Scientist: This site on a BrnT family toxin mixes exposed hydrophobic side chains with acidic ones, so a binder has to cover the greasy patches while accommodating the charges.

The target is: MFSYDDDKREQTLRKHGIDFLDAAEVFASEHLLLPARSEIEQRQIAIGYVEGIAIAVVFTIRDDSIRIITARRARKNEREAYHTHVAQRDAENEKPN

The starting binder is: QFELDEEELRAIEGLPEDMRLFVYAIIQIIRLFENFGARDPEIRKLLAKFRDIVREGLEGPGAEYEADREEFRRYLRALRRLLRR

The predicted pose of the binder on its target:
């Protein structure tokens, strides 16, 4: 049975969960991993597409889980790096043996 | 909360990096939405599908990896739709 405090917590979780769904879709699709600069912790960036939009996911792995720092539209140089990566991978896969 | 035993955790650590990210992402989705599943049968059904995909992912990279990713993406889109209603 939900209470008012449960409803407020659910709304917060729903918002964070929607952001994580975008990140999870990038991880479940073709993506490029890049290092990210941080003075506090080691971060990574995953570049991929969600519903035709290029997304950059800034994250870290801690204690056997993924912590999403932010999910944003990919920048032009990040999109270009992604397409170069995909083109190189496609060429390699066309020569399996 | 969705929990993994030590054998399952070791299986995840033995996976290639891309597969580990995939499996951890699914596990985190299950954890984030477990309480929603207790109150929403449609969300509960999707979380059960995610649990099935995690179990398959623990078996390692095989011919089914891309199909598992495609299935997960399909279920993610269904979950996103339910959360927006």
């Amino acid at each position: 049975m939900f209470s008012y405090d449960d409803d407020k917590r659910e709304q917060t979780l729903r918002k964070h969960g929607i952001d994580f769904l975008d990140a999870a879709e990038v991880f479940a699709s073709e993506h490029l991993l890049l290092p990210a600069r941080s003075e506090i912790e080691q971060r990574q960036i995953a570049i991929g597409y969600v519903e035709g939009i290029a997304i950059a996911v800034v994250f870290t792995i801690r204690d056997d889980s993924i912590r999403i720092i932010t999910a944003r539209r990919a920048r032009k140089n990040e999109r270009e790096a992604y397409h170069t990566h995909v083109a190189q991978r496609d060429a390699e896969n066309e020569k399996p043996n | 909360q969705f929990e993994l035993d030590e054998e399952e955790l070791r299986a995840i650590e033995g996976l290639p990096e891309d597969m580990r990210l995939f499996v951890y992402a699914i596990i985190q989705i299950i954890r984030l939405f477990e309480n929603f599943g207790a109150r929403d049968p449609e969300i509960r059904k999707l979380l059960a599908k995610f649990r099935d995909i995690v179990r398959e992912g623990l078996e390692g990279p095989g011919a089914e990896y891309e199909a598992d990713r495609e299935e997960f993406r399909r279920y993610l889109r269904a979950l996103r739709r339910l959360l927006r209603r």

Colleague: Nothing here is measured in a lab; every structure and effect is computed. Each step changes binder residues in the reference, the best design so far.

Scientist: First, on helix 2, Phe22 to Ser, Ile29 to Arg and Phe33 to Trp. Phe22 touches target Ala28; Ile29, target Phe20, Leu21 and Ala24; Phe33, target Gly17. Does this hurt binding?

Colleague: Yes, predicted binding falls sharply, and no reliable complex emerges. Arginine may suit that hydrophobic patch poorly, though any of the three could be responsible.

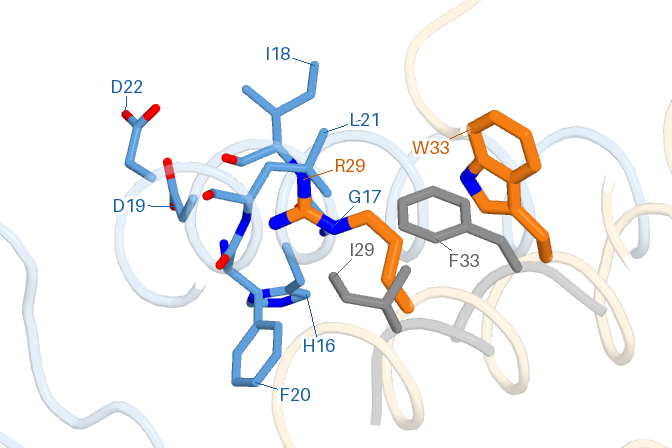
Ile29 to Arg and Phe33 to Trp overlaid on the reference pose near target Gly17, Phe20 and Leu21, with old side chains gray, new ones orange and target residues blue. In every panel, a dashed line is a polar contact in that particular model; only those that persist from model to model count as bonds in the text.

Scientist: Next, Leu21 to Pro, Ile29 to Ser and, on helix 4, Arg73 to Lys. Binder Leu21, on helix 2, meets target Leu33 and Phe59; Arg73 touches target Glu25 and hydrogen-bonds to target Ala28's backbone. How does this rank?

Colleague: Far below the reference, with no dependable predicted pose. Proline may distort the helix, and serine offers little hydrophobic surface.

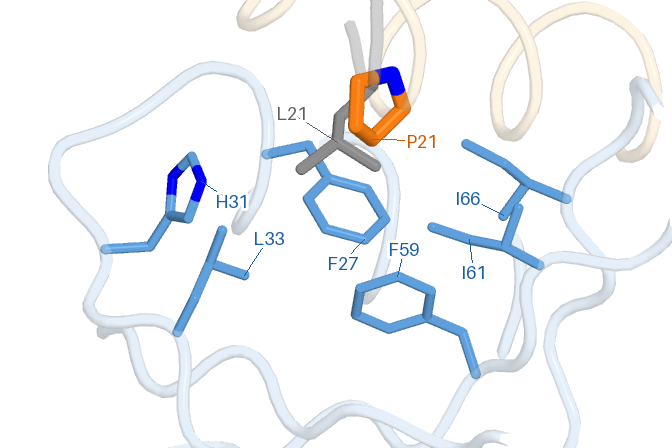
Leu21 to Pro near target Leu33 and Phe59.

Scientist: Does Glu13 to His strengthen binding? That helix 1 glutamate grazes target Asp64.

Colleague: No, predicted binding stays about the same. Histidine brushes target Asp63 instead, and is probably too peripheral to matter.

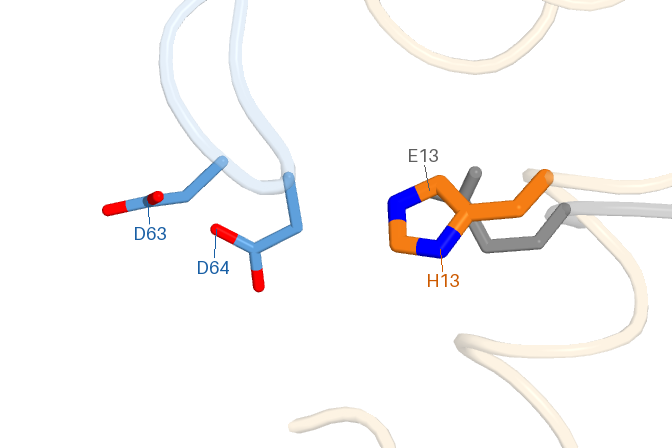
Glu13 to His near target Asp63 and Asp64.

Scientist: Take Phe22 to Leu, Arg39 to Lys and Leu83 to Ala. Arg39, on helix 2, touches target Met1 and Phe2; Leu83, on helix 4, makes a backbone hydrogen bond to target Arg14. Does binding suffer?

Colleague: No, it is essentially unchanged in the prediction. Leu22 reaches target Phe27 and Ala28, Lys39 has no lasting partner, and Ala83 keeps the bond, which needs no particular side chain.

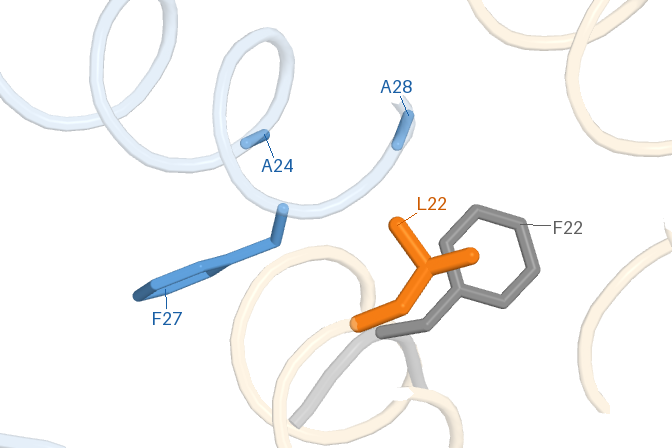
Phe22 to Leu near target Phe27 and Ala28.

Scientist: What about Phe33 to Ile, Leu79 to Pro and Arg80 to Phe? The latter two, on helix 4, contact target Leu21, and Arg80 forms salt bridges with target Asp22 and Glu25. Where does that rank?

Colleague: Far below the reference; the predicted pose becomes uncertain. A helix-breaking proline and the lost charge are both plausible causes.

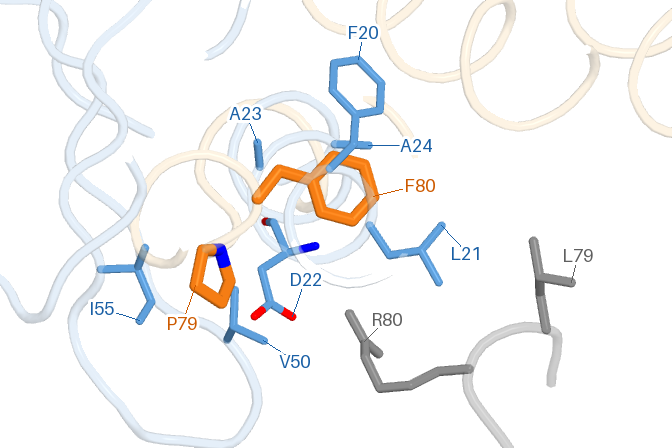
Leu79 to Pro and Arg80 to Phe overlaid on the reference pose near target Leu21 and Asp22.

Scientist: Do Leu21 to Met, Phe72 to Asn and Leu83 to Arg strengthen binding? Phe72, on helix 4, covers target Ala24 and Ala28.

Colleague: No, predicted binding gets much weaker, without a trustworthy pose. Asparagine may cover those alanines poorly, and Arg83 might repel target Arg14.

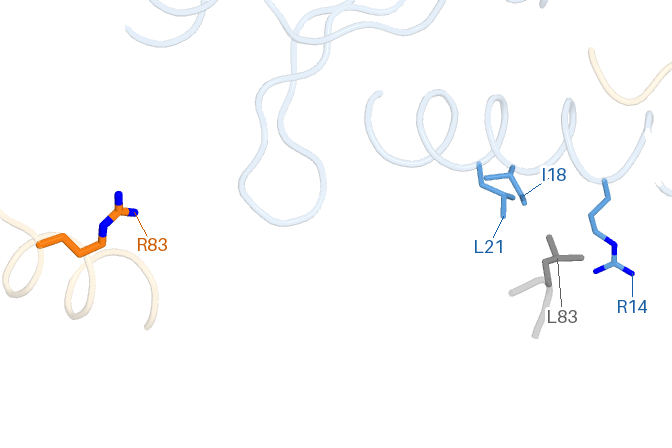
Leu83 to Arg overlaid on the reference pose near target Arg14 and Ile18.

Scientist: Now Arg69 to Ile, Arg73 to Tyr and Arg80 to Ile, all on helix 4. Arg69 only skims target Phe27 through Glu30. Does this hurt?

Colleague: Yes, severely in the prediction, which settles on no clear complex. Stripping positive charge from a helix facing acidic residues is a likely reason.

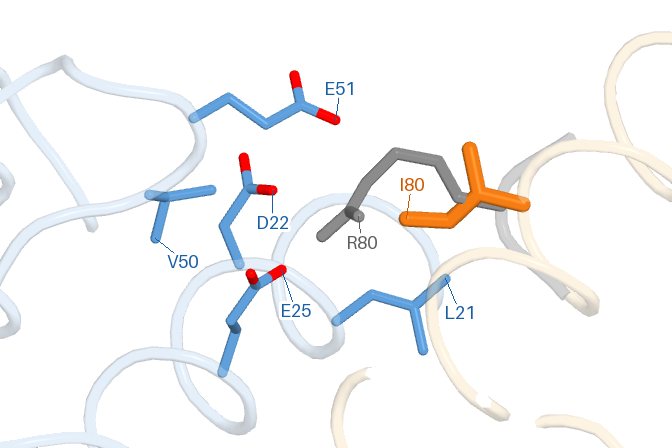
Arg80 to Ile overlaid on the reference pose near target Asp22 and Glu25.

Scientist: How do Asp18 to Leu, Ile29 to Lys and Arg31 to Asn rank? On helix 2, Asp18 lightly touches target His31 and Leu33, and Arg31 grazes target Asp64.

Colleague: Far below the reference, with the predicted pose unresolved. Polar replacements for Ile29 keep accompanying large losses, though never in isolation.

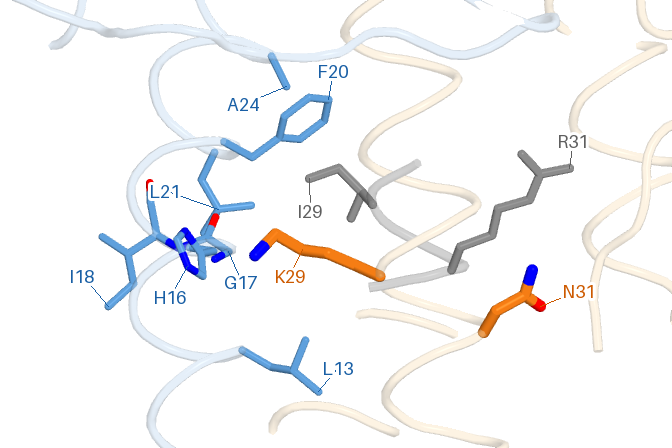
Ile29 to Lys and Arg31 to Asn overlaid on the reference pose near target Phe20 and Leu21.

Scientist: Does Gln28 to Ala strengthen binding? This helix 2 glutamine rests against target Phe20.

Colleague: Yes, predicted binding strengthens greatly, making this the new reference. Alanine still touches Phe20. Binder Tyr24 gains contact with target Ile61 and a backbone hydrogen bond with target Ile66, and binder Ile27 reaches target Ser65. Some packing on target Ala24 and Leu21 is lost, but the smaller side chain probably lets the helix settle against the target's strand.

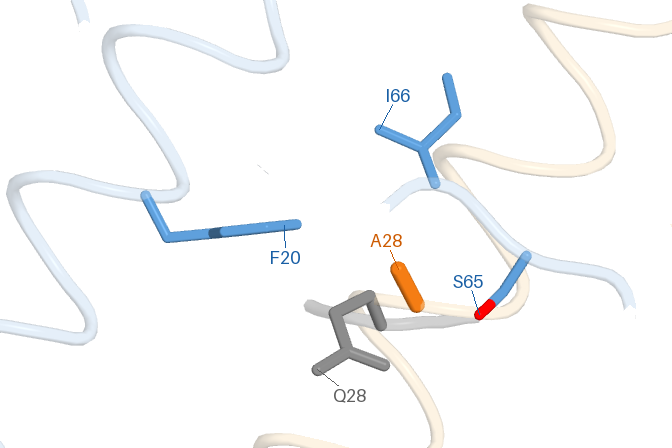
Gln28 to Ala near target Phe20, Ser65 and Ile66.

Scientist: Then Leu21 to Ala, Phe36 to Trp and Leu82 to Tyr. Binder Leu21 now contacts target Phe27, Leu33, Phe59, Ile61 and Ile66. Phe36, on helix 2, meets target Leu13 and Arg14, which helix 4's Leu82 brushes. Does this hurt?

Colleague: Yes, predicted binding weakens. Trp36 and Tyr82 keep their partners, but Ala21 reaches only target Phe27, and binder Tyr24 loses its backbone bond. Alanine seems too short for this patch.

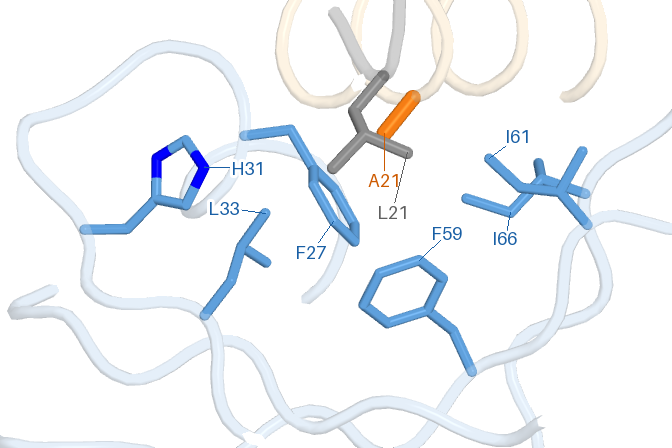
Leu21 to Ala near target Phe27, Leu33 and Phe59.

Scientist: Where do Leu9 to Phe, Glu17 to Asp and Leu21 to Ile rank? Leu9, on helix 1, touches target Asp64; Glu17, on helix 2, touches target Leu33.

Colleague: Far below the reference in predicted binding. Phe9 keeps its contact, Asp17 loses its partner, and Ile21 misses target Ile61 and Ile66. Tyr24's backbone bond goes too, suggesting a shifted helix.

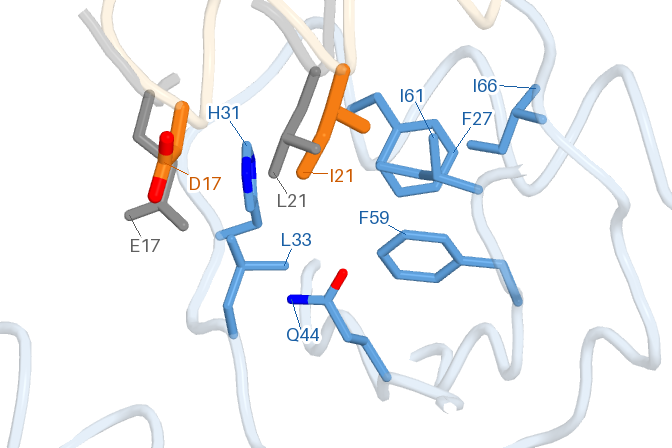
Leu21 to Ile and Glu17 to Asp near target Leu33, Phe59 and Ile61.

Scientist: Does Ile29 to Val strengthen binding? The isoleucine now sits against target Phe20 and Leu21.

Colleague: No, predicted binding stays about the same. Valine keeps both contacts, so a slightly smaller hydrophobic residue apparently suffices.

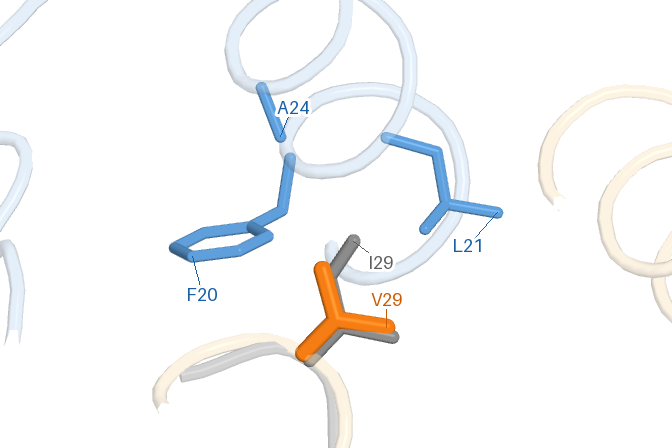
Ile29 to Val near target Phe20 and Leu21.

Scientist: Does Arg69 to Gln hurt? The arginine now leans on target Ala28.

Colleague: No, predicted binding is essentially unchanged. Glutamine makes the same contact, so this charge seems dispensable.

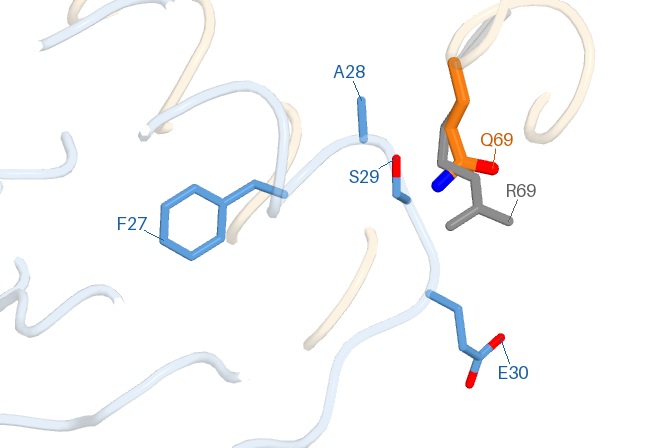
Arg69 to Gln near target Ala28 and Ser29.

Scientist: How do Phe72 to Leu, Leu76 to Gln and Leu83 to His rank? Along helix 4, they start out touching target Ala28, target Leu21 and Glu25, and target Arg14 and Ile18, respectively.

Colleague: Far below the reference, with no convincing predicted complex. Thinning this helix's hydrophobic face may be the cause.

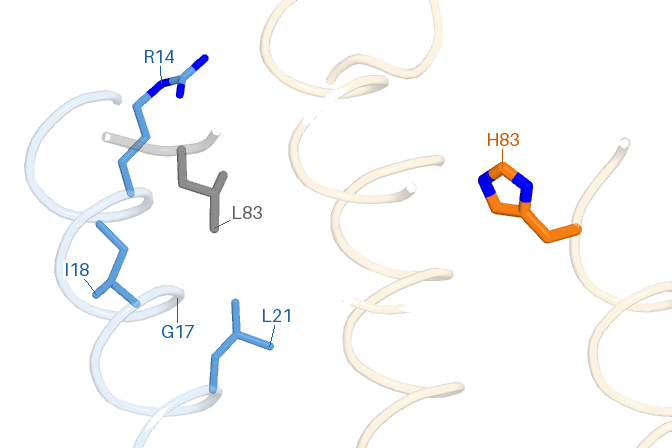
Leu83 to His overlaid on the reference pose near target Arg14 and Ile18.

Scientist: Do Phe36 to Tyr, Leu76 to Lys and Arg77 to Gln strengthen binding? Arg77, on helix 4, forms a salt bridge with target Glu25.

Colleague: No, predicted binding gets weaker. Lys76 pairs with target Asp22 and Glu25, and Gln77 hydrogen-bonds to target Glu51. However, Tyr36 loses steady contact, and binder Arg80 parts from Glu25. The new polar contacts evidently don't cover the losses.

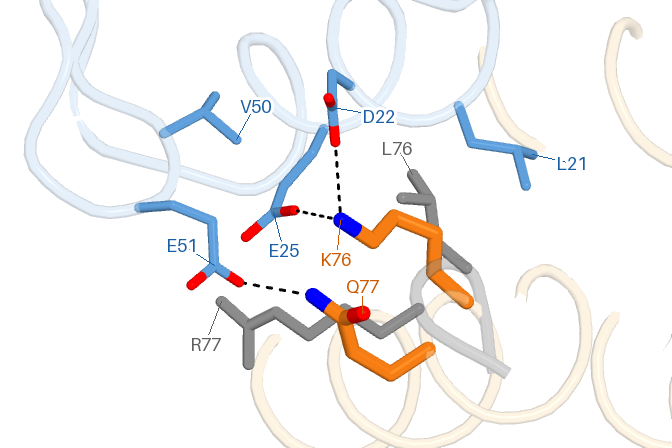
Leu76 to Lys and Arg77 to Gln near target Asp22, Glu25 and Glu51.

Scientist: Do Ile29 to Phe, Arg69 to Ala and Arg77 to His hurt? The originals touch target Phe20 and Leu21, target Ala28, and target Glu25, respectively.

Colleague: Yes, predicted binding drops steeply, leaving no reliable pose. Phenylalanine may be too bulky here, and histidine is a poor salt-bridge partner.

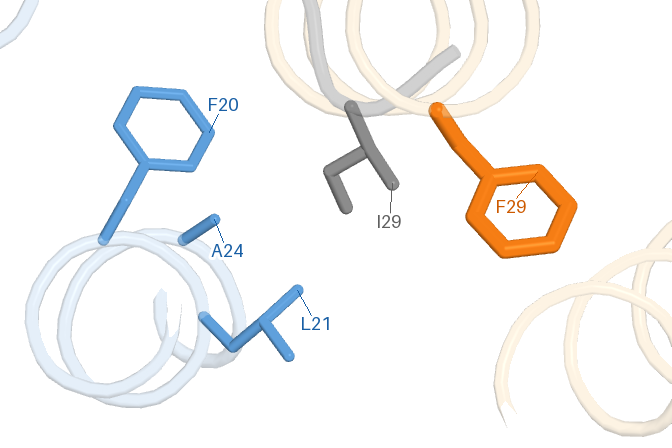
Ile29 to Phe overlaid on the reference pose near target Phe20, Leu21 and Ala24.

Scientist: How do Leu21 to Arg, Arg69 to Lys and Arg80 to Lys rank? Binder Leu21 lies on the patch around target Phe59, Arg69 touches target Ala28, and Arg80 pairs with target Asp22, Glu25 and Glu51.

Colleague: Above the reference in predicted binding, so these changes are kept. Arg21 lies against target Phe27, Leu33 and Phe59 and hydrogen-bonds to target His31; its long stem plausibly stands in for leucine. Lys69 keeps its contact, while Lys80 retains the Asp22 bridge and meets target Ile18 and Leu21. No change can be credited individually.

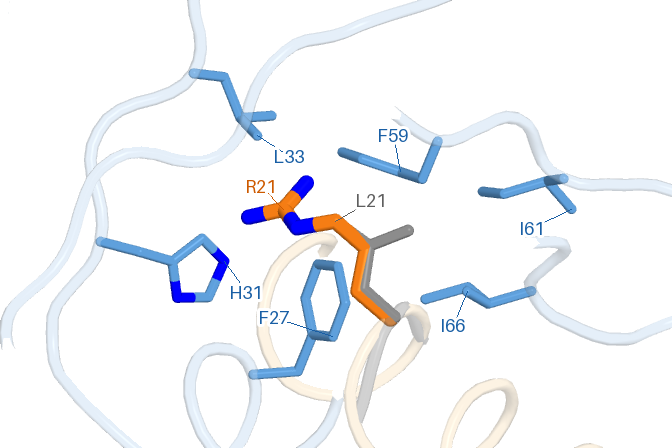
Leu21 to Arg near target Phe27, His31, Leu33 and Phe59.

Scientist: Which design is best overall?

Colleague: That one, which carries binder Arg21, Ala28, Lys69 and Lys80. It has a confident modelled interface and is predicted to bind far better than the start.

Its sequence is: QFELDEEELRAIEGLPEDMRRFVYAIIAIIRLFENFGARDPEIRKLLAKFRDIVREGLEGPGAEYEADKEEFRRYLRALKRLLRR

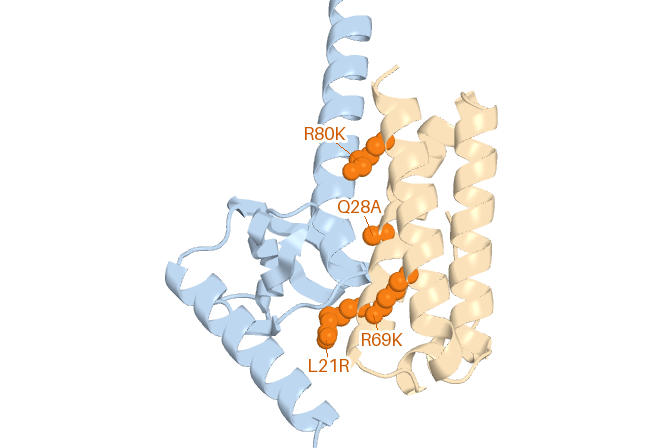
The final complex, with the target pale blue, the binder pale orange and side chains differing from the start as orange spheres.

Scientist: So what does this target want?

Colleague: The predictions favor binder helices 2 and 4 carrying the interface. The clearest preference is alanine at binder position 28, against target Phe20, with binder Tyr24 bonded to the target's strand. Position 29 suits isoleucine or valine. Position 21 suits leucine or, alongside the two lysines, arginine. The best design keeps hydrophobic Phe33, Phe36, Phe72, Leu76 and Leu79, and a positive charge at position 80 facing target Asp22.

The predictions argue against helix prolines, polar or bulky residues at 29, and stripping helix 4 of its hydrophobic face or its charges near the target's acids. Those warnings come from combined changes, so each is an inference.